# Reading a minibinder's interface with a bacterial antitoxin

The target was a protein annotated as the bifunctional DNA-binding transcriptional regulator/antitoxin component of a YhaV-PrlF toxin-antitoxin module, possibly just one domain of it.

Target sequence: MTFRAVLQLDGATATGIVVPPEVVEALGGGGRIPVRATVAGVEYPSTIAMRAGQAKLPVSADIRTRAGIAAGDDVEVDLVRDDQPRTVEVPEDLAAALAAVPGSRERFDALSVSNRKRHVLAVEGAKAAETRARRVAKVLEELAG

Starting minibinder, 87 residues: SEEQKEEEELIKLAEKVLEEFAEKHKEELKGLPKEEAEEKFVEIWIKYVSKKFSPYERRKLGEALNLYLYKKEPDNLFEAYLSIANR

Co-folded model of the target and the binder:
């Protein structure tokens, strides 16, 4: 599904695109729609989610720099629903921490793909080494109970 | 193969544009704390490529940058820039 949209400032530092209702319906609807997105020629995996009554596609600063776009720009968007199961690649520091605590890797592997991805994204999203270490520790804490 | 040759050309395009950007703008980013440098990089980079390249050329550049990041595995485009600027 291809459409044009304005890249919107979505909060203090985030940007996103409002997905038209007809596009949401064509993608099969639902509260969260996993997609492969192409925004101004840059392809990336993402999820359309409802925010403030609107279906929104996130566009990170990194995607903006790759695409060379800023908030307020009119861009071409293509969306394809991506329902296929994904393997979740665990970063080495999280993997080592899971291996070091008895039973933790097994509990991590028993999580849904969504929940495993959520933990990996939280760890990978940390820019400072100290923050990343705290997020790794938090994953282990949540798995323990 | 022809696909491998096309990928090599895209990698070279990405590197060339990053190198040209660094030559022109790295002094503006030098000496800043890393978080501040990253925020300024995002602003300067988007203005730079928007001024230099047509929308069509930016789409091809975006494809090249995606492939470069996938193959070279830096955390993001700013880290790719730092790798080149510090050579």
């Amino acid at each position: 599904m291809t459409f044009r949209a304005v890249l919107q400032l979505d909060g203090a530092t985030a940007t996103g695109i409002v997905v038209p209702p007809e596009v949401v319906e064509a993608l099969g609807g639902g509260g969260r729609i996993p997609v492969r997105a192409t925004v101004a020629g840059v392809e990336y995996p993402s999820t359309i989610a409802m925010r403030a009554g609107q279906a929104k596609l996130p566009v990170s600063a990194d995607i903006r720099t790759r695409a060379g776009i800023a908030a307020g720009d009119d861009v071409e968007v293509d969306l394809v629903r991506d329902d296929q199961p994904r393997t979740v690649e665990v970063p080495e520091d999280l993997a080592a921490a899971l291996a070091a605590v008895p039973g933790s890797r097994e509990r991590f592997d028993a999580l849904s793909v969504s929940n495993r991805k959520r933990h990996v994204l939280a760890v990978e999203g940390a820019k400072a080494a100290e923050t990343r270490a705290r997020r790794v520790a938090k994953v282990l804490e949540e798995l323990a109970g | 193969s022809e696909e491998q040759k096309e990928e090599e050309e895209l990698i070279k395009l990405a590197e060339k544009v990053l190198e040209e950007f660094a030559e022109k703008h790295k002094e503006e980013l030098k000496g800043l704390p890393k978080e501040e440098a990253e925020e300024k990089f995002v602003e300067i980079w988007i203005k730079y490529v928007s001024k230099k390249f047509s929308p069509y050329e930016r789409r091809k550049l975006g494809e090249a940058l995606n492939l470069y990041l996938y193959k070279k595995e830096p955390d993001n485009l700013f880290e790719a820039y730092l790798s080149i600027a510090n050579r």

The site centered on a target helix carrying D62, R64, T65 and R66, followed by a loop containing G68 and I69. Nearby lay the target's G41, in another loop, and E43 and E76, on strands. It was a largely polar surface, offering charged side chains and exposed backbone, and the binder met it mainly with its second and third helices and the start of its fourth.

Every structure and outcome here was computed rather than measured. Each mutant carried one binder edit and was compared with the incumbent, the best design up to that point.

## 1. V42->A

The binder's V42, on helix 2, rested against target T65. Alanine trimmed away both of its methyl branches.

The mutant's predicted interaction lost a great deal of strength relative to the starting design, and no reliable bound pose emerged. Those two methyl groups probably supplied a close fit around the threonine that alanine was too short to reproduce.

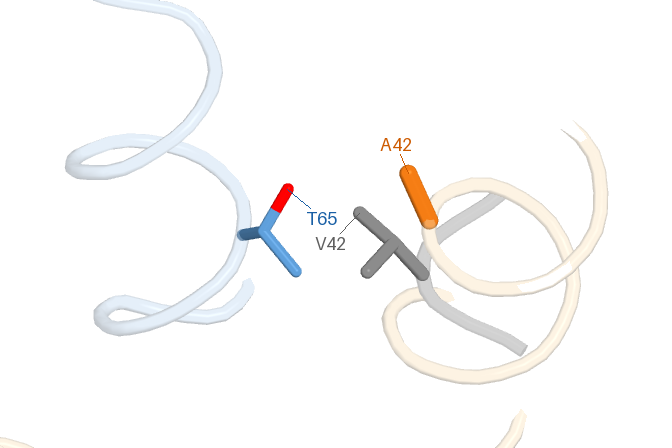
V42->A beside target T65, with the old side chain in gray, the new one in orange and the target in blue. Throughout, dashed lines are the polar contacts of just the one model drawn; the discussion ignores those that don't recur across predictions.

## 2. R58->F

R58, on binder helix 3, made a hydrogen bond to the backbone of target G68. This edit exchanged its flexible, charged side chain for an aromatic ring.

Engagement with the target was predicted to fade sharply, and the binder could not be placed with confidence. Phenylalanine has no side-chain hydrogen-bond donor, so losing the link to G68 was a plausible cause, though the ring's shape may also have mattered. R58 stayed.

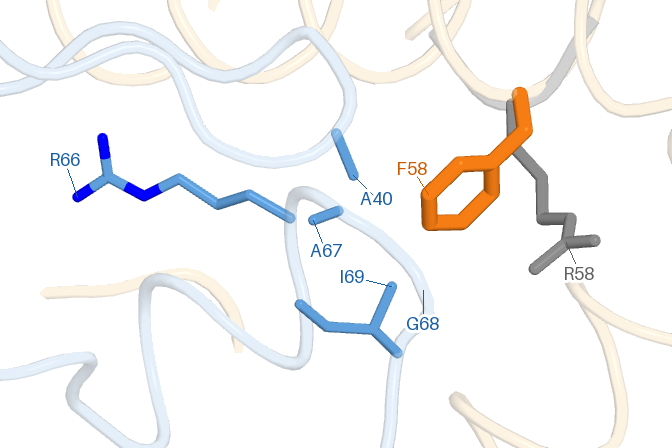
R58->F laid onto the earlier design's pose, with target A40, R66, A67, G68 and I69.

## 3. N66->V

Farther along helix 3, the binder's N66 hydrogen-bonded to the backbone of target E43 and to target R66, bridging a strand and a helix. Valine offered a similar size with a nonpolar surface.

Given valine, the binder was expected to bind far worse, and the edit was dropped. The model gave no dependable pose. Valine's side chain could make neither hydrogen bond, which likely left polar target groups without a partner.

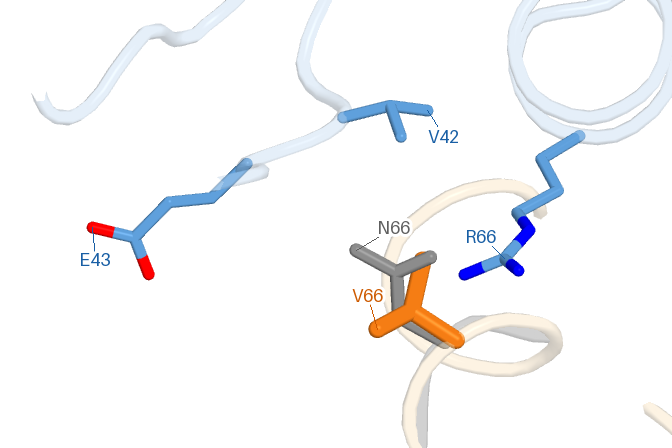
N66->V laid onto the earlier design's pose, near target V42, E43 and R66.

## 4. L65->Y

The binder's L65, also on helix 3, lay against target R66. Tyrosine introduced a larger, flatter side chain tipped with a hydroxyl.

In the prediction, the tyrosine form performed far worse than the incumbent, with no trustworthy bound arrangement. Arginine has a hydrocarbon stem that suits leucine well. Aromatic rings can also pair with arginine, but there may have been too little room for one here. Leucine was retained.

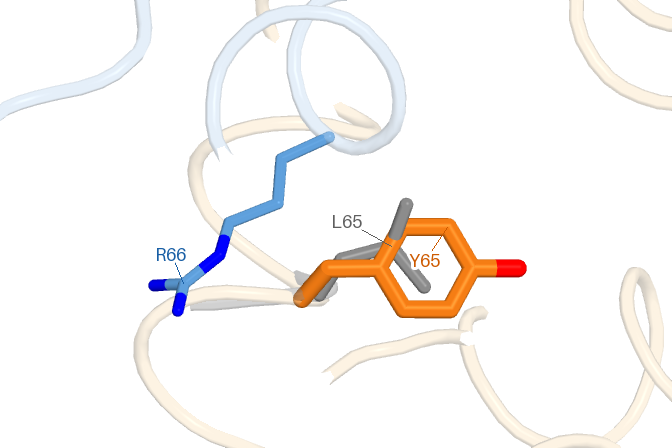
L65->Y laid onto the earlier design's pose, next to target R66.

## 5. N66->Q

This edit kept the amide of binder N66, the residue that bonded to target E43 and R66, but set it one carbon farther from the backbone.

The mutant was predicted to bind much less tightly than the incumbent, and its pose was uncertain. Together with the valine result, this suggested that the position needed both a polar group and the appropriate reach. The starting design remained the incumbent.

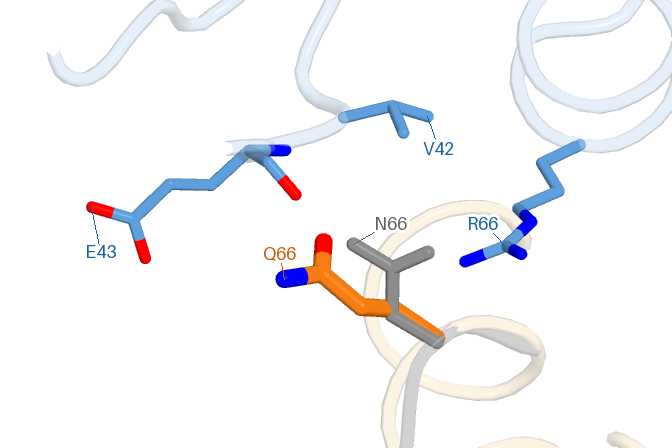
N66->Q laid onto the earlier design's pose, with target V42, E43 and R66.

## 6. L69->I

The binder's L69 sat one turn beyond L65 on helix 3 and also leaned on target R66. Isoleucine has the same atoms, with the branch moved closer to the backbone.

The modelled interaction gained strength, and this mutant became the incumbent.

The new isoleucine still touched target R66, while binder R59 lost its contact with target G41. These contacts did not explain the gain, although a subtly better fit against the arginine was possible.

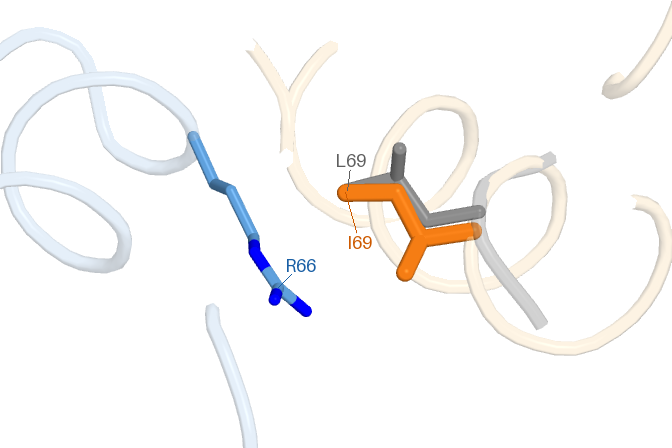
The binder's L69->I edit beside target R66.

## 7. S50->K

S50, on binder helix 2, had hydrogen-bonded to the backbone of target G68 in the starting design but only grazed that residue in the incumbent. Lysine added length and a positive charge.

Predicted engagement intensified, and S50->K was carried forward alongside L69->I.

K50 formed a salt bridge with D73 on a target strand. The likely benefit was reach: a marginal contact gave way to a charge pair with an acid that serine had not engaged.

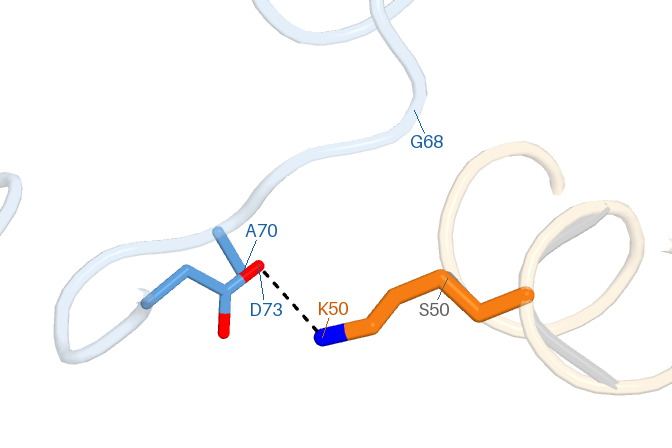
S50->K with target G68, A70 and D73, the old binder laid onto the new pose.

## 8. N66->Q

Glutamine appeared at binder position 66 again, now in a design containing K50 and I69. The incumbent's N66 still bonded to the target's E43 backbone and R66.

With this edit, the binder was again expected to bind far worse, so asparagine stayed.

Q66 only brushed the two target residues, the pose shifted, and binder N76 lost its contact with target D62. This supported the idea that the longer side chain could not position its amide for the same hydrogen bonds.

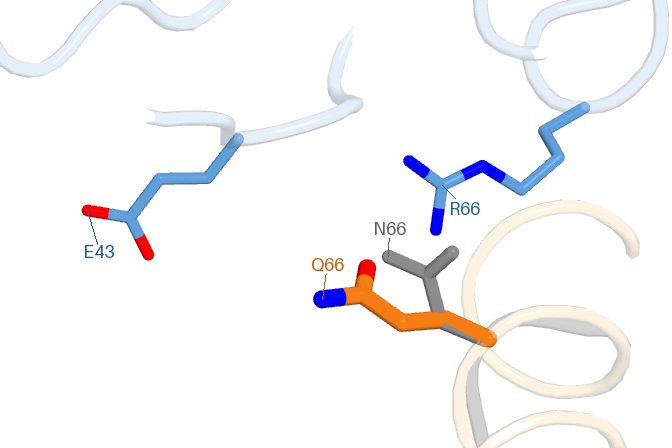
N66->Q with target E43 and R66, the old binder laid onto the new pose.

## 9. Y70->N

The binder's Y70, on helix 3, had no consistent contact with the target. Asparagine replaced its large ring with a small amide.

The asparagine form performed about on a par with the incumbent in the prediction and was not adopted.

N70 lightly touched target K127. Elsewhere, binder R59 met target A40, and binder E73 gained contact with target A126 and a hydrogen bond to the backbone of K127. These additions brought no clear advantage, perhaps because they lay at the edge of the site.

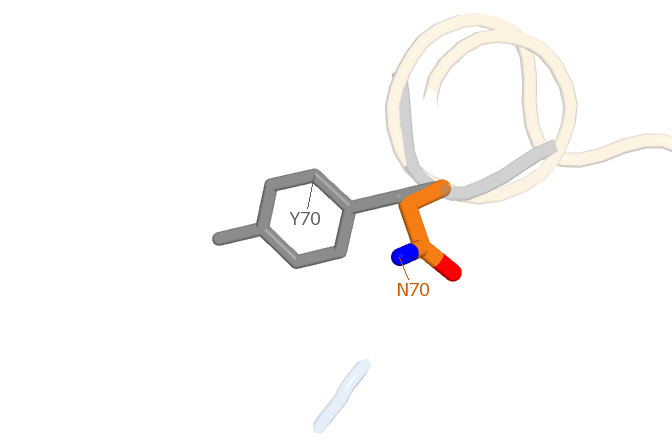
Y70->N, with the old binder laid onto the new pose and no target residue close enough to draw.

## 10. I69->D

The binder's I69 made a nonpolar contact with target R66. Aspartate put a short, negatively charged side chain beside that positive residue.

This mutant was computed to bind far less tightly than the incumbent, and no convincing pose was found. A salt bridge might look attractive on paper, but stripping water from a carboxylate is costly unless the geometry repays it. With leucine workable and isoleucine better, the position appeared to favor hydrophobic packing. Isoleucine was kept.

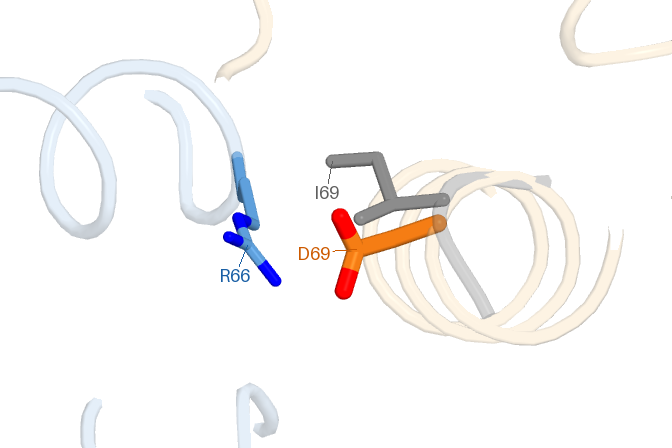
The binder's I69->D edit laid onto the earlier design's pose, beside target R66.

## 11. E7->D

E7 lay on binder helix 1 and made no sustained target contact. Aspartate preserved its charge while shortening it by one carbon.

The predicted interaction kept roughly the strength of the incumbent, which stayed in place. D7 had no regular target partner either, so the interface probably depended little on this side chain's length.

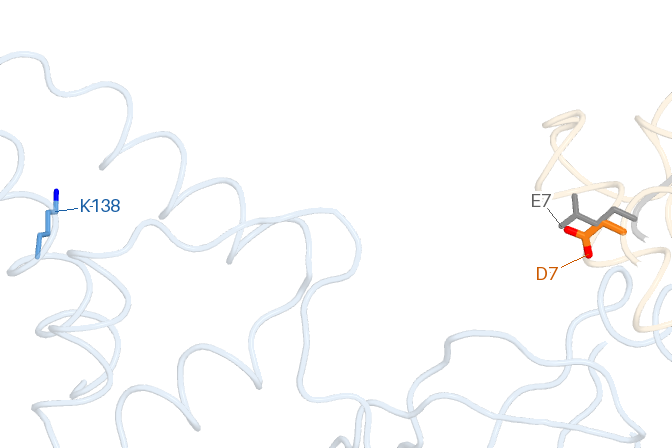
E7->D, shown with target K138.

## 12. E73->D

The same shortening was applied to binder E73, in the loop after helix 3. In the incumbent, it had no stable contact with the target.

Modelled engagement remained about steady, and the edit was not carried forward. The aspartate likewise found no lasting partner, consistent with a loop position that could accommodate either acid.

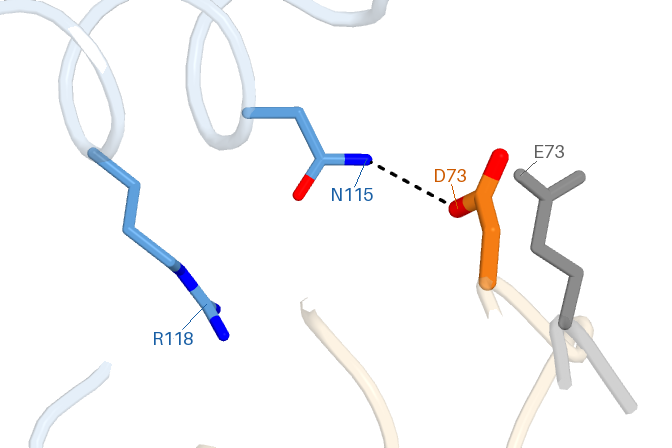
The binder's E73->D edit, shown with target N115 and R118.

## 13. I46->D

I46, on binder helix 2, nestled against the target's R64, T65 and I69, where helix gave way to loop. Aspartate replaced that branched hydrocarbon with a charge.

Given aspartate, the binder was expected to bind far worse, and its placement became unreliable. The edit probably removed a hydrophobic anchor and pushed a carboxylate into a partly buried spot, a cost that nearby target R64 apparently could not offset. The incumbent kept I46.

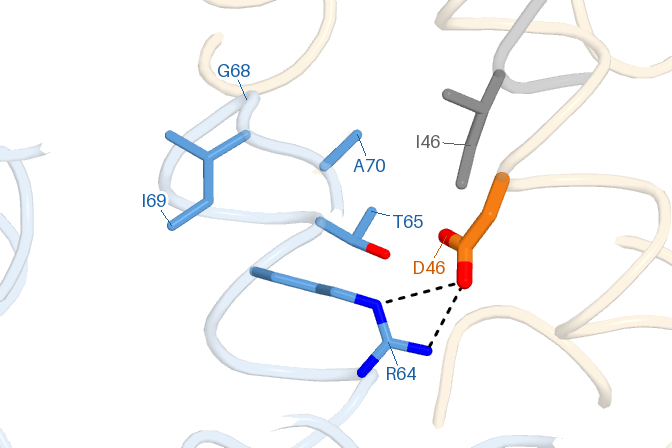
I46->D among target R64, T65, G68, I69 and A70.

## 14. E63->K

The binder's E63, on helix 3, had no persistent target contact. Lysine reversed its charge.

The lysine form performed better than the incumbent in the prediction and replaced it, adding K63 to K50 and I69.

K63 itself only skimmed target G41. However, binder R58 packed against target G68 and recovered the hydrogen bond to its backbone seen in the starting design, while binder R59 gained contact with target A40. The benefit may have been indirect: removing a negative charge could have helped helix 3 settle against a surface bearing the target's E43 and E76.

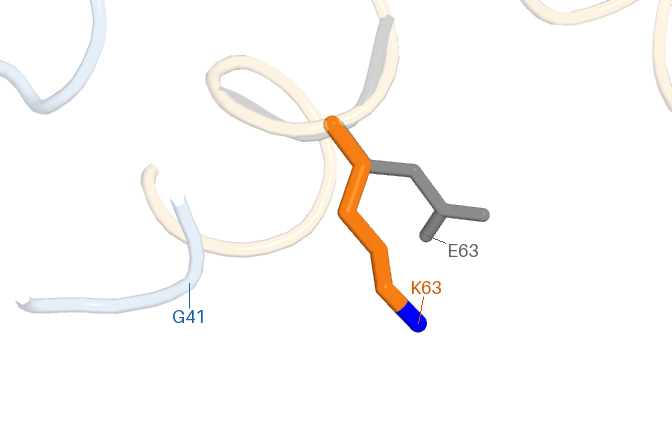
E63->K near target G41, with the old binder laid onto the new pose.

## 15. K63->T

The binder's K63, with its glancing contact to target G41, was changed to threonine, which is short and uncharged.

The mutant was predicted to bind about as tightly as the incumbent, so lysine stayed.

T63 touched G41 just as lightly. Because a neutral residue did about as well as a positive one, the earlier gain probably owed more to removing glutamate than to adding lysine.

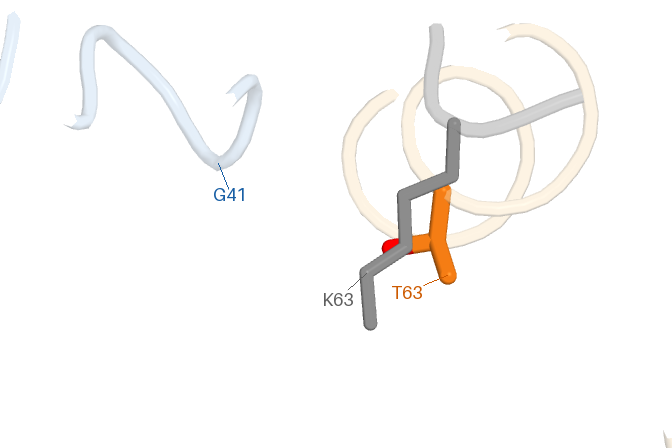
K63->T beside target G41.

## 16. E73->V

In the current incumbent, the binder's loop residue E73 packed against and hydrogen-bonded to target T131, while its backbone bonded to target R134. Valine substituted a small nonpolar side chain.

Engagement was predicted to hold roughly level, and the incumbent was unchanged.

V73 lost those contacts and made only a faint one with target K138. As aspartate had also been tolerated earlier, the contacts at this position seemed to contribute little overall, perhaps because exposed hydrogen bonds compete with water.

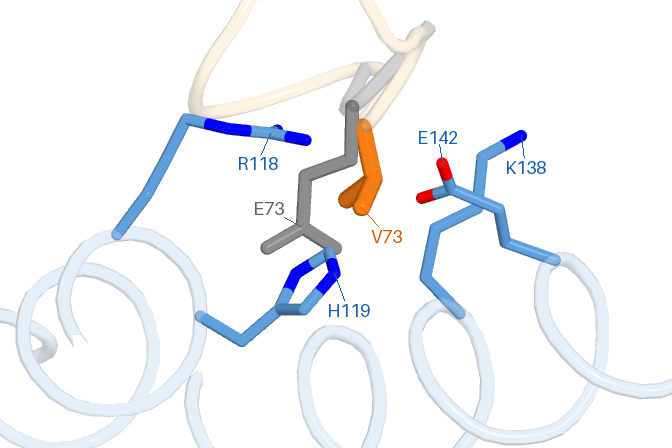
E73->V with target R118, H119, K138 and E142, the old binder laid onto the new pose.

## The best design and what the target favored

The best design combined S50->K, E63->K and L69->I. It ranked far above the starting design, and its interface was predicted with confidence.

Its sequence: SEEQKEEEELIKLAEKVLEEFAEKHKEELKGLPKEEAEEKFVEIWIKYVKKKFSPYERRKLGKALNLYIYKKEPDNLFEAYLSIANR

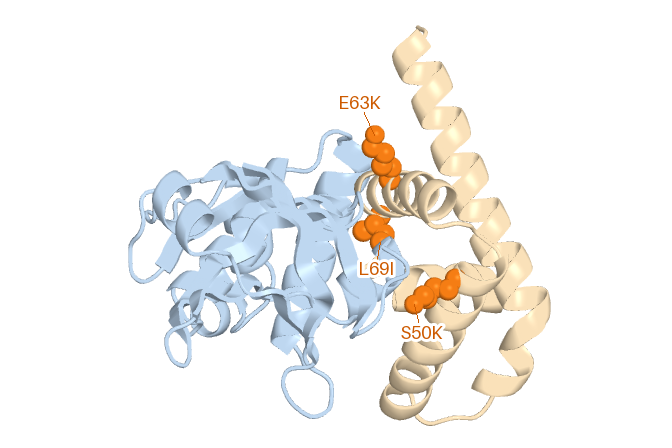
The whole final complex, with the target in pale blue, the binder in pale orange and the side chains that differ from the start as orange spheres.

The predictions favored closely fitted aliphatic side chains against the target's helix: binder V42 and I46 around target T65, and binder L65 and I69 against target R66. Binder W45, N76 and L77 also contacted that helix, at T65 or D62, though no edit tested them.

Around this core, they favored polar residues with the appropriate reach: asparagine at binder position 66 for the target's E43 backbone and R66, arginine at 58 for the target's G68 backbone, and lysine at 50 for target D73. Binder R59 paired with target E76 but went untested. Position 63 accepted lysine or threonine, while 7, 70 and 73 tolerated the edits tried.

The changes to avoid in the binder, according to the predictions, were shrinking V42 to alanine, putting aromatic rings at 58 or 65, placing aspartate at 46 or 69, and making N66 longer or nonpolar. They also favored keeping glutamate out of position 63, even though it had no steady target contact.